Substitutions in a minibinder against an Oscillospiraceae pathogenicity locus protein

The target was a pathogenicity locus protein from Oscillospiraceae, or possibly one domain of it. Its site initially centred on a helix that lay against the sheet of an 85-residue minibinder.

Target sequence: MPALTKAQRAMMSKNKDDLKLTALPGIGPRIGKYLNDVGFYRVGDLKGENAEDLYARNNVIRGFEDDPCFLYVFRMAIYFAEHDVQDPELLQWWRWRRPDEGPQGEKHTEE

Starting binder: QSLEEIAEELVKRALEIVEYSKMAVLTLKSPESGIEVTVRLVRLSSGEYLVNVNLSDGRQVIAEAKSRKEIIEKAKEKVRELLSQ

A model of the two together, with the target as the first chain:
């Protein structure tokens, strides 16, 4: 049976890491620019990052709290970067909303 | 009070606020120029501080540092540089 060389395995892994961020579903030029503005240019740059930190950096750079969909996209992008095999349903950025982040958000109690 | 001094005061106040909040947002208007200075400051999960100092005339600076003392100094320095242009 043919075996992949060390160089061939490294090249396969590097191909994903070298993808532009706009290659990801839901990342168009606008979101791609936002990630560039916070220091990330290729998929591999996202490995080990924290989505909440990326969102906070984006909001500080923009000067206001941005649409939370950017947080969801950042979570998806980090998932993609950190996994060699992805569940296709998890390449849909809206699935990265947590239950308390929806339109009504977390319920506030005065008690 | 100069714009640089307003920015420094707001950064210092923002640092107190982020002990209890995810982000501090503070605005003061300069009585001399009418320019509003807005400071937005966060503490990242790494423990670092990130700050934006925005002027209502469209100018802004961004600074990042590991400590309270450093973020104050970097913000002052960047505002001073911005105002000297």
């Amino acid at each position: 049976m043919p075996a992949l060389t060390k160089a061939q395995r490294a090249m396969m892994s590097k191909n994903k890491d070298d993808l532009k961020l706009t290659a990801l579903p839901g990342i168009g030029p606008r979101i791609g620019k936002y990630l560039n503005d916070v220091g990330f240019y290729r998929v591999g740059d996202l490995k080990g990052e924290n989505a909440e930190d990326l969102y906070a950096r984006n909001n500080v750079i923009r000067g206001f709290e941005d649409d939370p969909c950017f947080l969801y996209v950042f979570r998806m992008a980090i998932y993609f970067a950190e996994h060699d095999v992805q569940d296709p349903e998890l390449l849909q950025w809206w699935r990265w909303r947590r239950p308390d982040e929806g339109p009504q958000g977390e319920k506030h109690t005065e008690e | 009070q100069s714009l640089e001094e307003i920015a420094e005061e707001l950064v210092k106040r923002a640092l107190e606020i982020v002990e209890y909040s995810k982000m501090a947002v503070l605005t003061l208007k300069s009585p001399e120029s009418g320019i509003e200075v807005t400071v937005r400051l966060v503490r990242l999960s790494s423990g670092e501080y990130l700050v934006n100092v925005n002027l209502s005339d469209g100018r802004q600076v961004i600074a990042e540092a590991k400590s309270r003392k450093e973020i104050i100094e970097k913000a002052k320095e960047k505002v001073r540089e911005l105002l000297s242009q």

All structures and binding effects described here were computed rather than measured. Each mutant was made from the running best, beginning with the starting binder. Residues belong to the binder unless identified as the target's.

1. The substitutions were leucine 44 to arginine and serine 46 to tyrosine. Leu44, in strand 2, had rested against target Asp53 and Arg57, while loop residue Ser46 grazed that aspartate. Bearing these substitutions, the binder was predicted to bind less strongly, and both were dropped. No reliable pose emerged, but Arg44 may have been repelled by target Arg57.

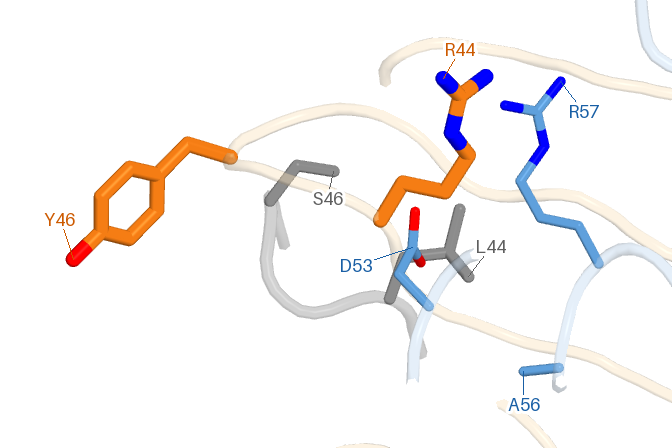
Leucine 44 to arginine and serine 46 to tyrosine, with old side chains gray, new ones orange, and target Asp53, Ala56 and Arg57 blue. In every panel, a dashed line is a polar contact in that particular model; the text follows the consensus of the predictions, so the two can differ.

2. This mutant changed tyrosine 20 to histidine and arginine 40 to methionine. Loop residue Tyr20 had no lasting contact, while Arg40, in strand 2, hydrogen-bonded to the backbone of target Gly63. Compared with the running best, the pair produced tighter predicted binding and was kept. The pose shifted, and Met40 lay against target Asn59, Val60, Gly63 and Phe64, while His20 found no steady partner. Methionine probably suited this partly hydrophobic patch.

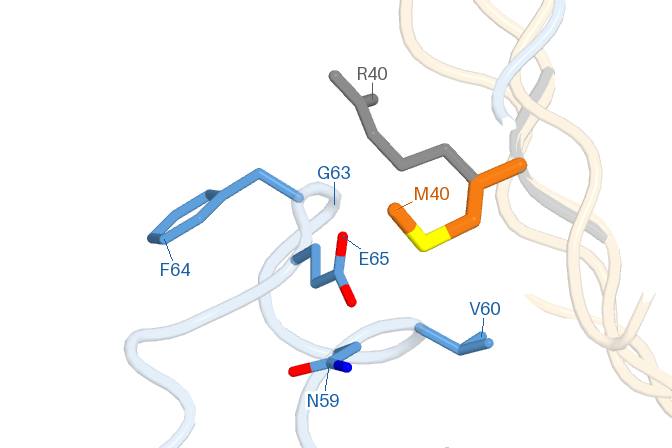
Arginine 40 to methionine near target Val60, Gly63 and Phe64, with the earlier binder laid onto the mutant's pose.

3. Strand 3 received leucine 50 to isoleucine and asparagine 52 to phenylalanine. Leu50 had touched target Arg57 and Val60, and Asn52 hydrogen-bonded to that valine's backbone. The pair amounted to a large downgrade in predicted binding and was discarded. The binder could not be placed with confidence, perhaps because phenylalanine cannot supply that hydrogen bond.

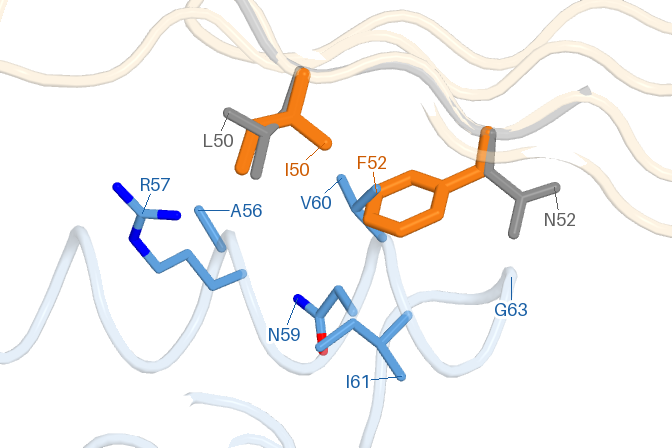
Leucine 50 to isoleucine and asparagine 52 to phenylalanine, laid onto the earlier pose near target Arg57, Val60 and Ile61.

4. Threonine 27 to asparagine came with glutamate 64 to tyrosine. Thr27, in strand 1, had bonded backbone to backbone with target Glu110, and Glu64, in strand 4, formed a salt bridge with target Arg57. In brief, the pair seemed to hurt predicted binding badly and was dropped. The pose was uncertain, and losing the salt bridge was one plausible cause.

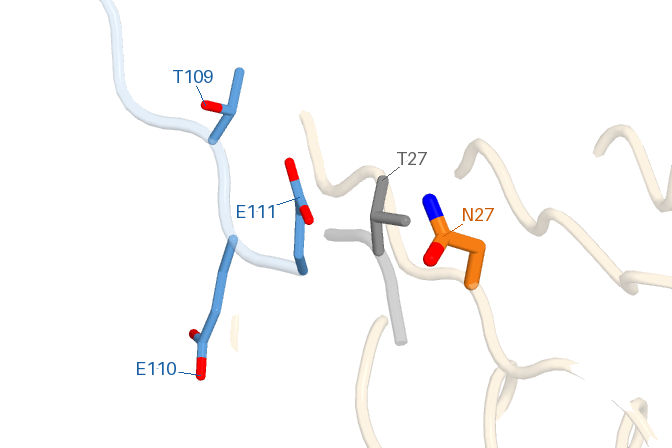
Threonine 27 to asparagine beside target Thr109, Glu110 and Glu111.

5. The substitutions were leucine 28 to asparagine and asparagine 52 to tyrosine. Leu28, in strand 1, had only brushed target Glu110, while Asn52 bonded to the backbone of target Val60. Bearing both, the binder was predicted to bind far less strongly, and neither was kept. No dependable pose resulted. An aromatic ring at 52 may again have been too bulky a replacement for the small amide.

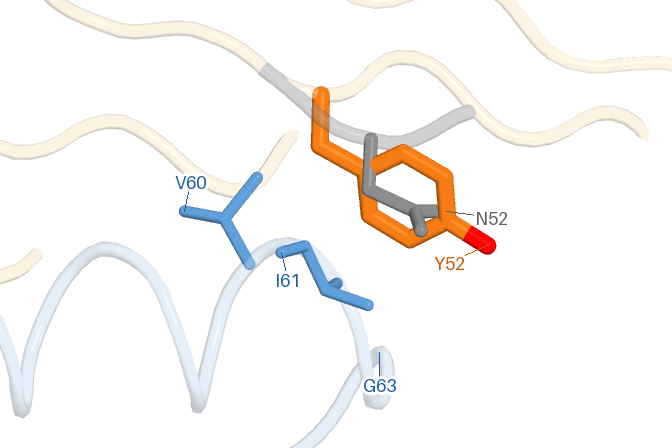
Asparagine 52 to tyrosine beside target Val60, Ile61 and Gly63.

6. This mutant changed glutamate 9 to arginine and leucine 26 to tryptophan. Glu9, in helix 1, had no steady partner, and Leu26, in strand 1, touched target His108. Against the running best, the pair gave tighter computed binding and was carried forward. Arg9 formed a salt bridge with target Glu110, Trp26 spanned target His108 and Glu110, and Thr27 gained a backbone bond to that histidine. Both the positive charge and the broader ring probably suited the target's acidic tail.

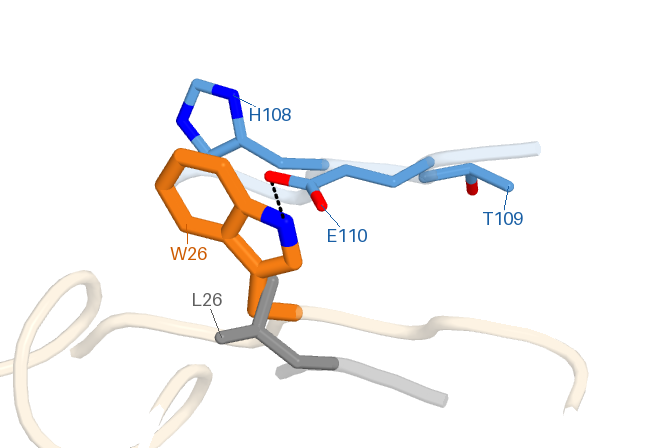
Leucine 26 to tryptophan beside target His108, Thr109 and Glu110.

7. Serine 21 to proline accompanied leucine 28 to arginine. Loop residue Ser21 had hydrogen-bonded to target Glu106, and Leu28 by now lay against target Glu110. The pair counted as a predicted upgrade and was kept. Arg28 made a salt bridge with target Glu110 and bonded to the backbone of target Glu111. Pro21 met target Glu52 and His20 bonded to target Asp53, although contacts with target Gly105 and Glu106 were lost. The added charge pairing may have outweighed those losses.

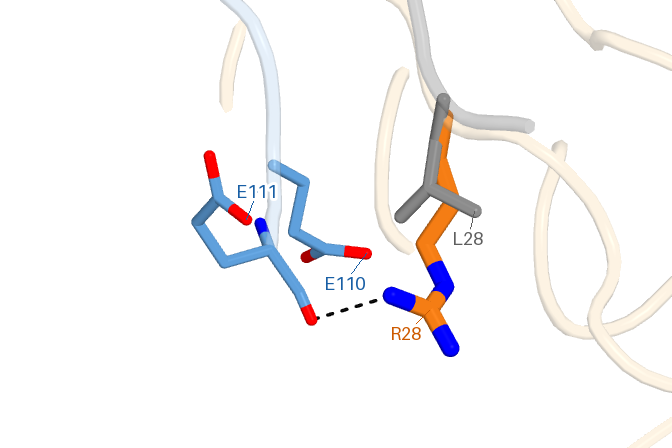
Leucine 28 to arginine beside target Glu110 and Glu111.

8. The substitutions were isoleucine 17 to serine and serine 45 to glutamine. Ile17, in helix 1, had touched target His108, and loop residue Ser45 bonded to target Asp53 through both backbone and side chain. In short, the pair seemed to hurt modelled binding and was dropped. Ser17 lost contact, while Gln45 kept the backbone bond but turned its side chain to target Asn50. Either loss could have been responsible.

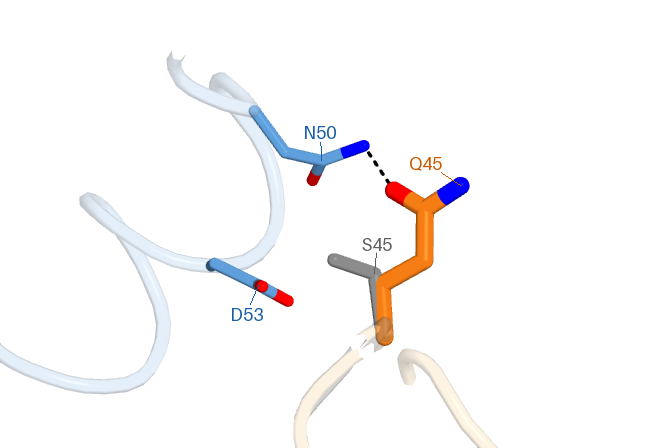
Serine 45 to glutamine beside target Asn50 and Asp53.

9. This mutant changed arginine 9 to histidine and leucine 44 to lysine. Arg9 had paired with target Glu110, and Leu44 rested against target Asp53 and Arg57. Bearing these substitutions, the binder was expected to bind less strongly, so the running best stood. His9 offered a hydrogen bond in place of the salt bridge, and Lys44 sat close to target Arg57. Repulsion there would also fit the earlier result with Arg44.

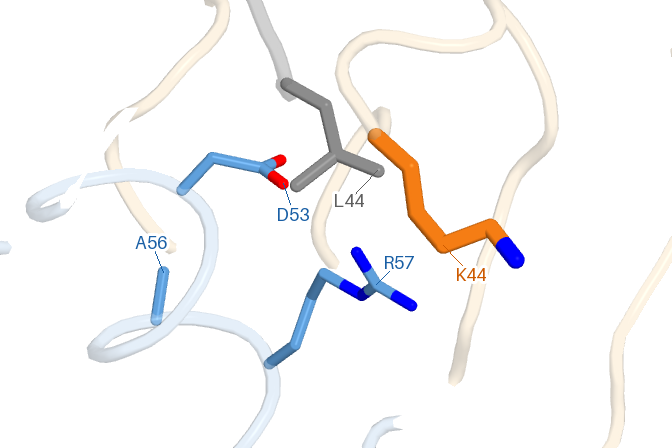
Leucine 44 to lysine beside target Asp53, Ala56 and Arg57.

10. Serine 45 to lysine came with asparagine 52 to methionine. The old residues had hydrogen-bonded to target Asp53 and Val60, respectively. Compared with the running best, the pair produced much looser predicted binding and was discarded. No trustworthy pose was found. Like the aromatic replacements, methionine removed the amide at 52, suggesting that it mattered, although that position was never changed alone.

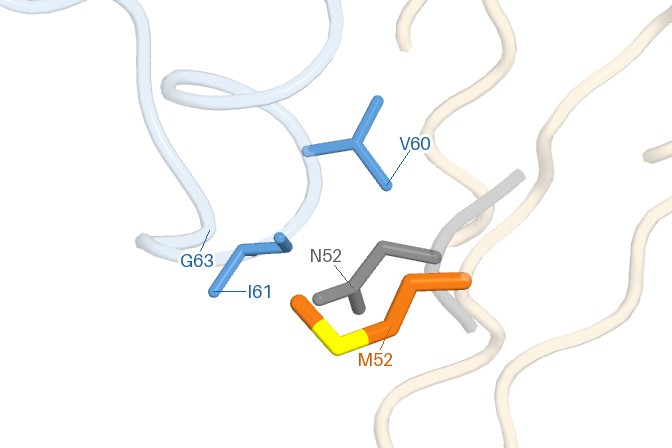
Asparagine 52 to methionine beside target Val60, Ile61 and Gly63.

11. Helix 1 received leucine 10 to methionine and arginine 13 to glutamate. Both old residues had touched target Glu110, Arg13 with a salt bridge. The pair was a steep downgrade in computed binding and was dropped. Neither new residue held a contact, and Trp26 and Thr27 lost their packing against target Thr109. Glu13 probably repelled the acidic tail.

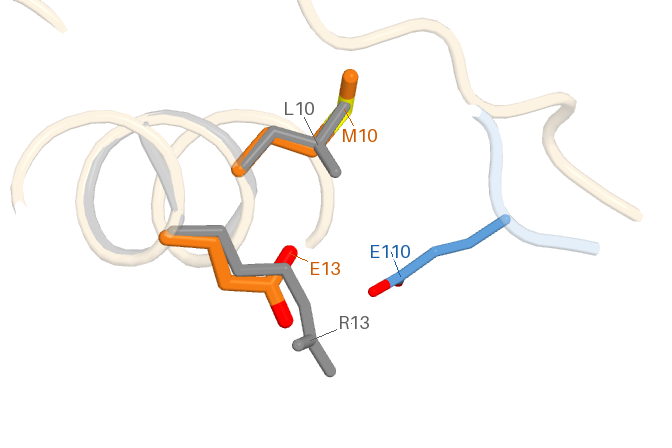
Leucine 10 to methionine and arginine 13 to glutamate near target Glu110.

12. The substitutions were tryptophan 26 to leucine and arginine 28 to glutamate. Trp26 had covered target His108 through Glu110, and Arg28 held target Glu110 and Glu111. Put briefly, the pair seemed to hurt predicted binding and was not kept. Both positions lost steady contact, and Arg9 and Leu10 let go of target Glu110. A smaller side chain and a reversed charge likely loosened the tail.

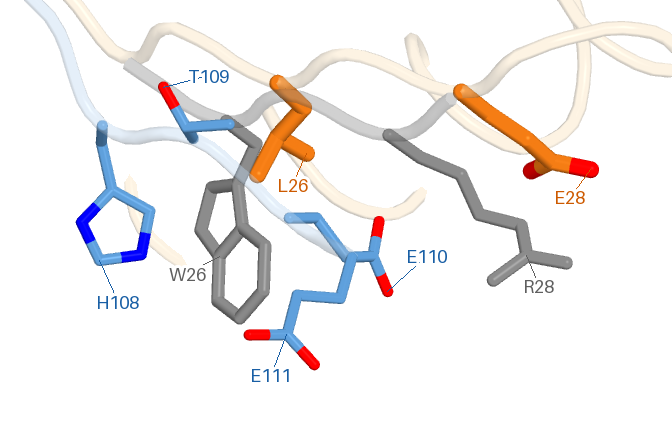
Tryptophan 26 to leucine and arginine 28 to glutamate near target His108 through Glu111.

13. Strand 1 received alanine 24 to isoleucine and threonine 27 to glutamine. Ala24 had no lasting contact, while Thr27 touched target Thr109 and shared backbone bonds with target His108 and Glu110. Bearing both substitutions, the binder was predicted to bind more strongly and became the running best. Ile24 met target Glu106, and Gln27 retained the backbone bonds. New ones joined Met23 to target Gln104 and Glu106, and Val25 to target Glu106. Isoleucine favors strands and may have helped extend the pairing.

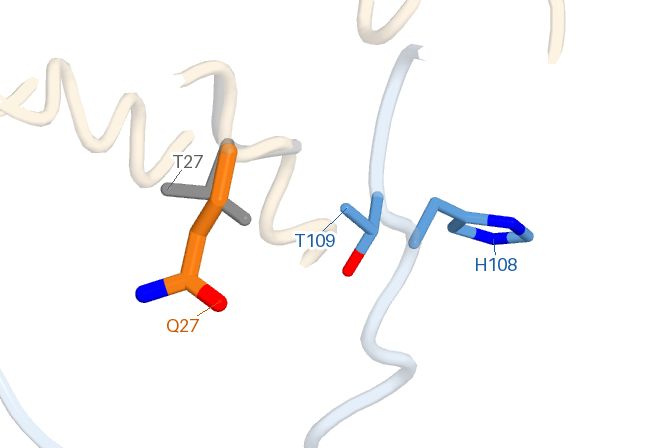
Threonine 27 to glutamine beside target His108 and Thr109.

14. This mutant changed tryptophan 26 to serine and valine 51 to phenylalanine. Trp26 had lain across target His108 through Glu110, while Val51, in strand 3, grazed target Val60. Against the running best, the pair gave far looser modelled binding and was dropped. Ser26 lost contact, Phe51 still scarcely reached the target, and Arg28 lost its salt bridge. As with Leu26, removing the ring may have left the tail poorly supported.

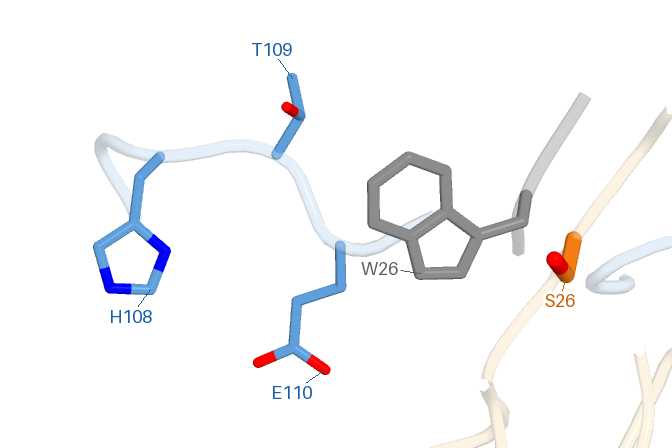
Tryptophan 26 to serine near target His108, Thr109 and Glu110.

15. Arginine 28 to leucine accompanied isoleucine 62 to valine. Arg28 had held target Glu110 and Glu111, and Ile62, in strand 4, leaned on target Ile61. The pair proved a large predicted downgrade and was discarded. Leu28 touched target Glu110 without polar bonds, and Val62 merely brushed target Val60. Lost charge pairing and reduced hydrophobic contact could both have contributed.

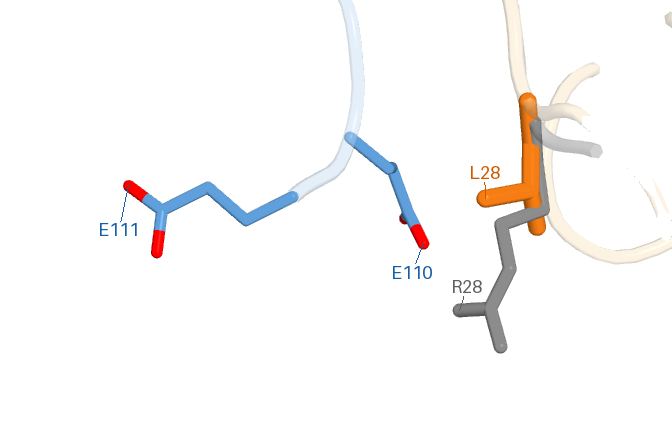
Arginine 28 to leucine beside target Glu110 and Glu111.

16. The substitutions were lysine 22 to valine and valine 42 to leucine. Loop residue Lys22 had bonded to the backbone of target Pro103 and touched target Gln104. Val42, in strand 2, sat against target Ala56 and Val60. In short, the pair seemed to hurt predicted binding severely and was dropped. Without a reliable pose, contacts could not explain the result, though leucine may have crowded the target helix.

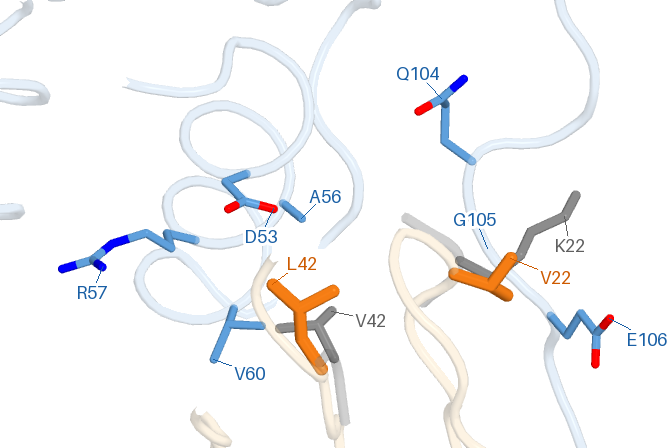
Lysine 22 to valine and valine 42 to leucine near target Ala56, Val60 and Gln104.

The best design overall was mutant 13, which carried the substitutions of mutants 2, 6 and 7 as well as its own. It was predicted to bind far better than the starting binder, with a confidently modelled interface.

Final binder: QSLEEIAERLVKRALEIVEHPKMIVWQRKSPESGIEVTVMLVRLSSGEYLVNVNLSDGRQVIAEAKSRKEIIEKAKEKVRELLSQ

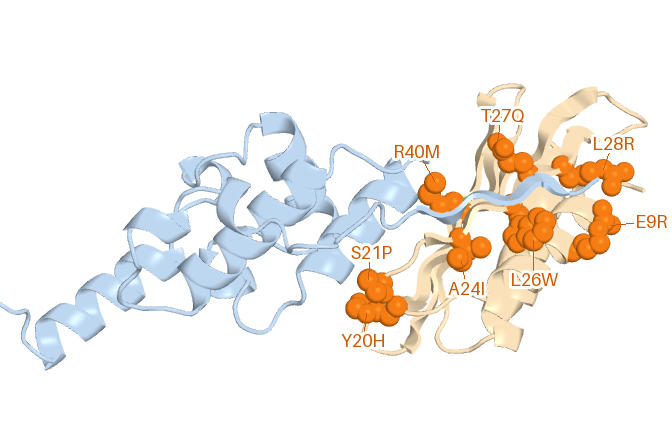
The final complex, with the target pale blue, the binder pale orange, and side chains that differ from the start as orange spheres.

The predictions favored a binder that held both the target's helix and its acidic tail, although paired substitutions left each residue's share uncertain. At the helix, they favored hydrophobic side chains at Met40, Val42, Leu44, Leu50 and Ile62, covering the surface around target Ala56, Val60 and Ile61. Polar anchors bordered this patch: Ser45 to target Asp53, Asn52 to the backbone of target Val60, and Glu64 to target Arg57.

At the tail, they favored backbone pairing through binder positions 23, 25 and 27, a strand-forming residue at 24 and a broad aromatic ring at 26. Arginines at 9, 13 and 28 surrounded target Glu110, with Leu10 and Ile17 adding nonpolar contact along the tail. The predictions went against mutants with an acidic residue at 13 or 28, a positive charge at 44, a smaller side chain at 26, or a bulkier replacement for Asn52.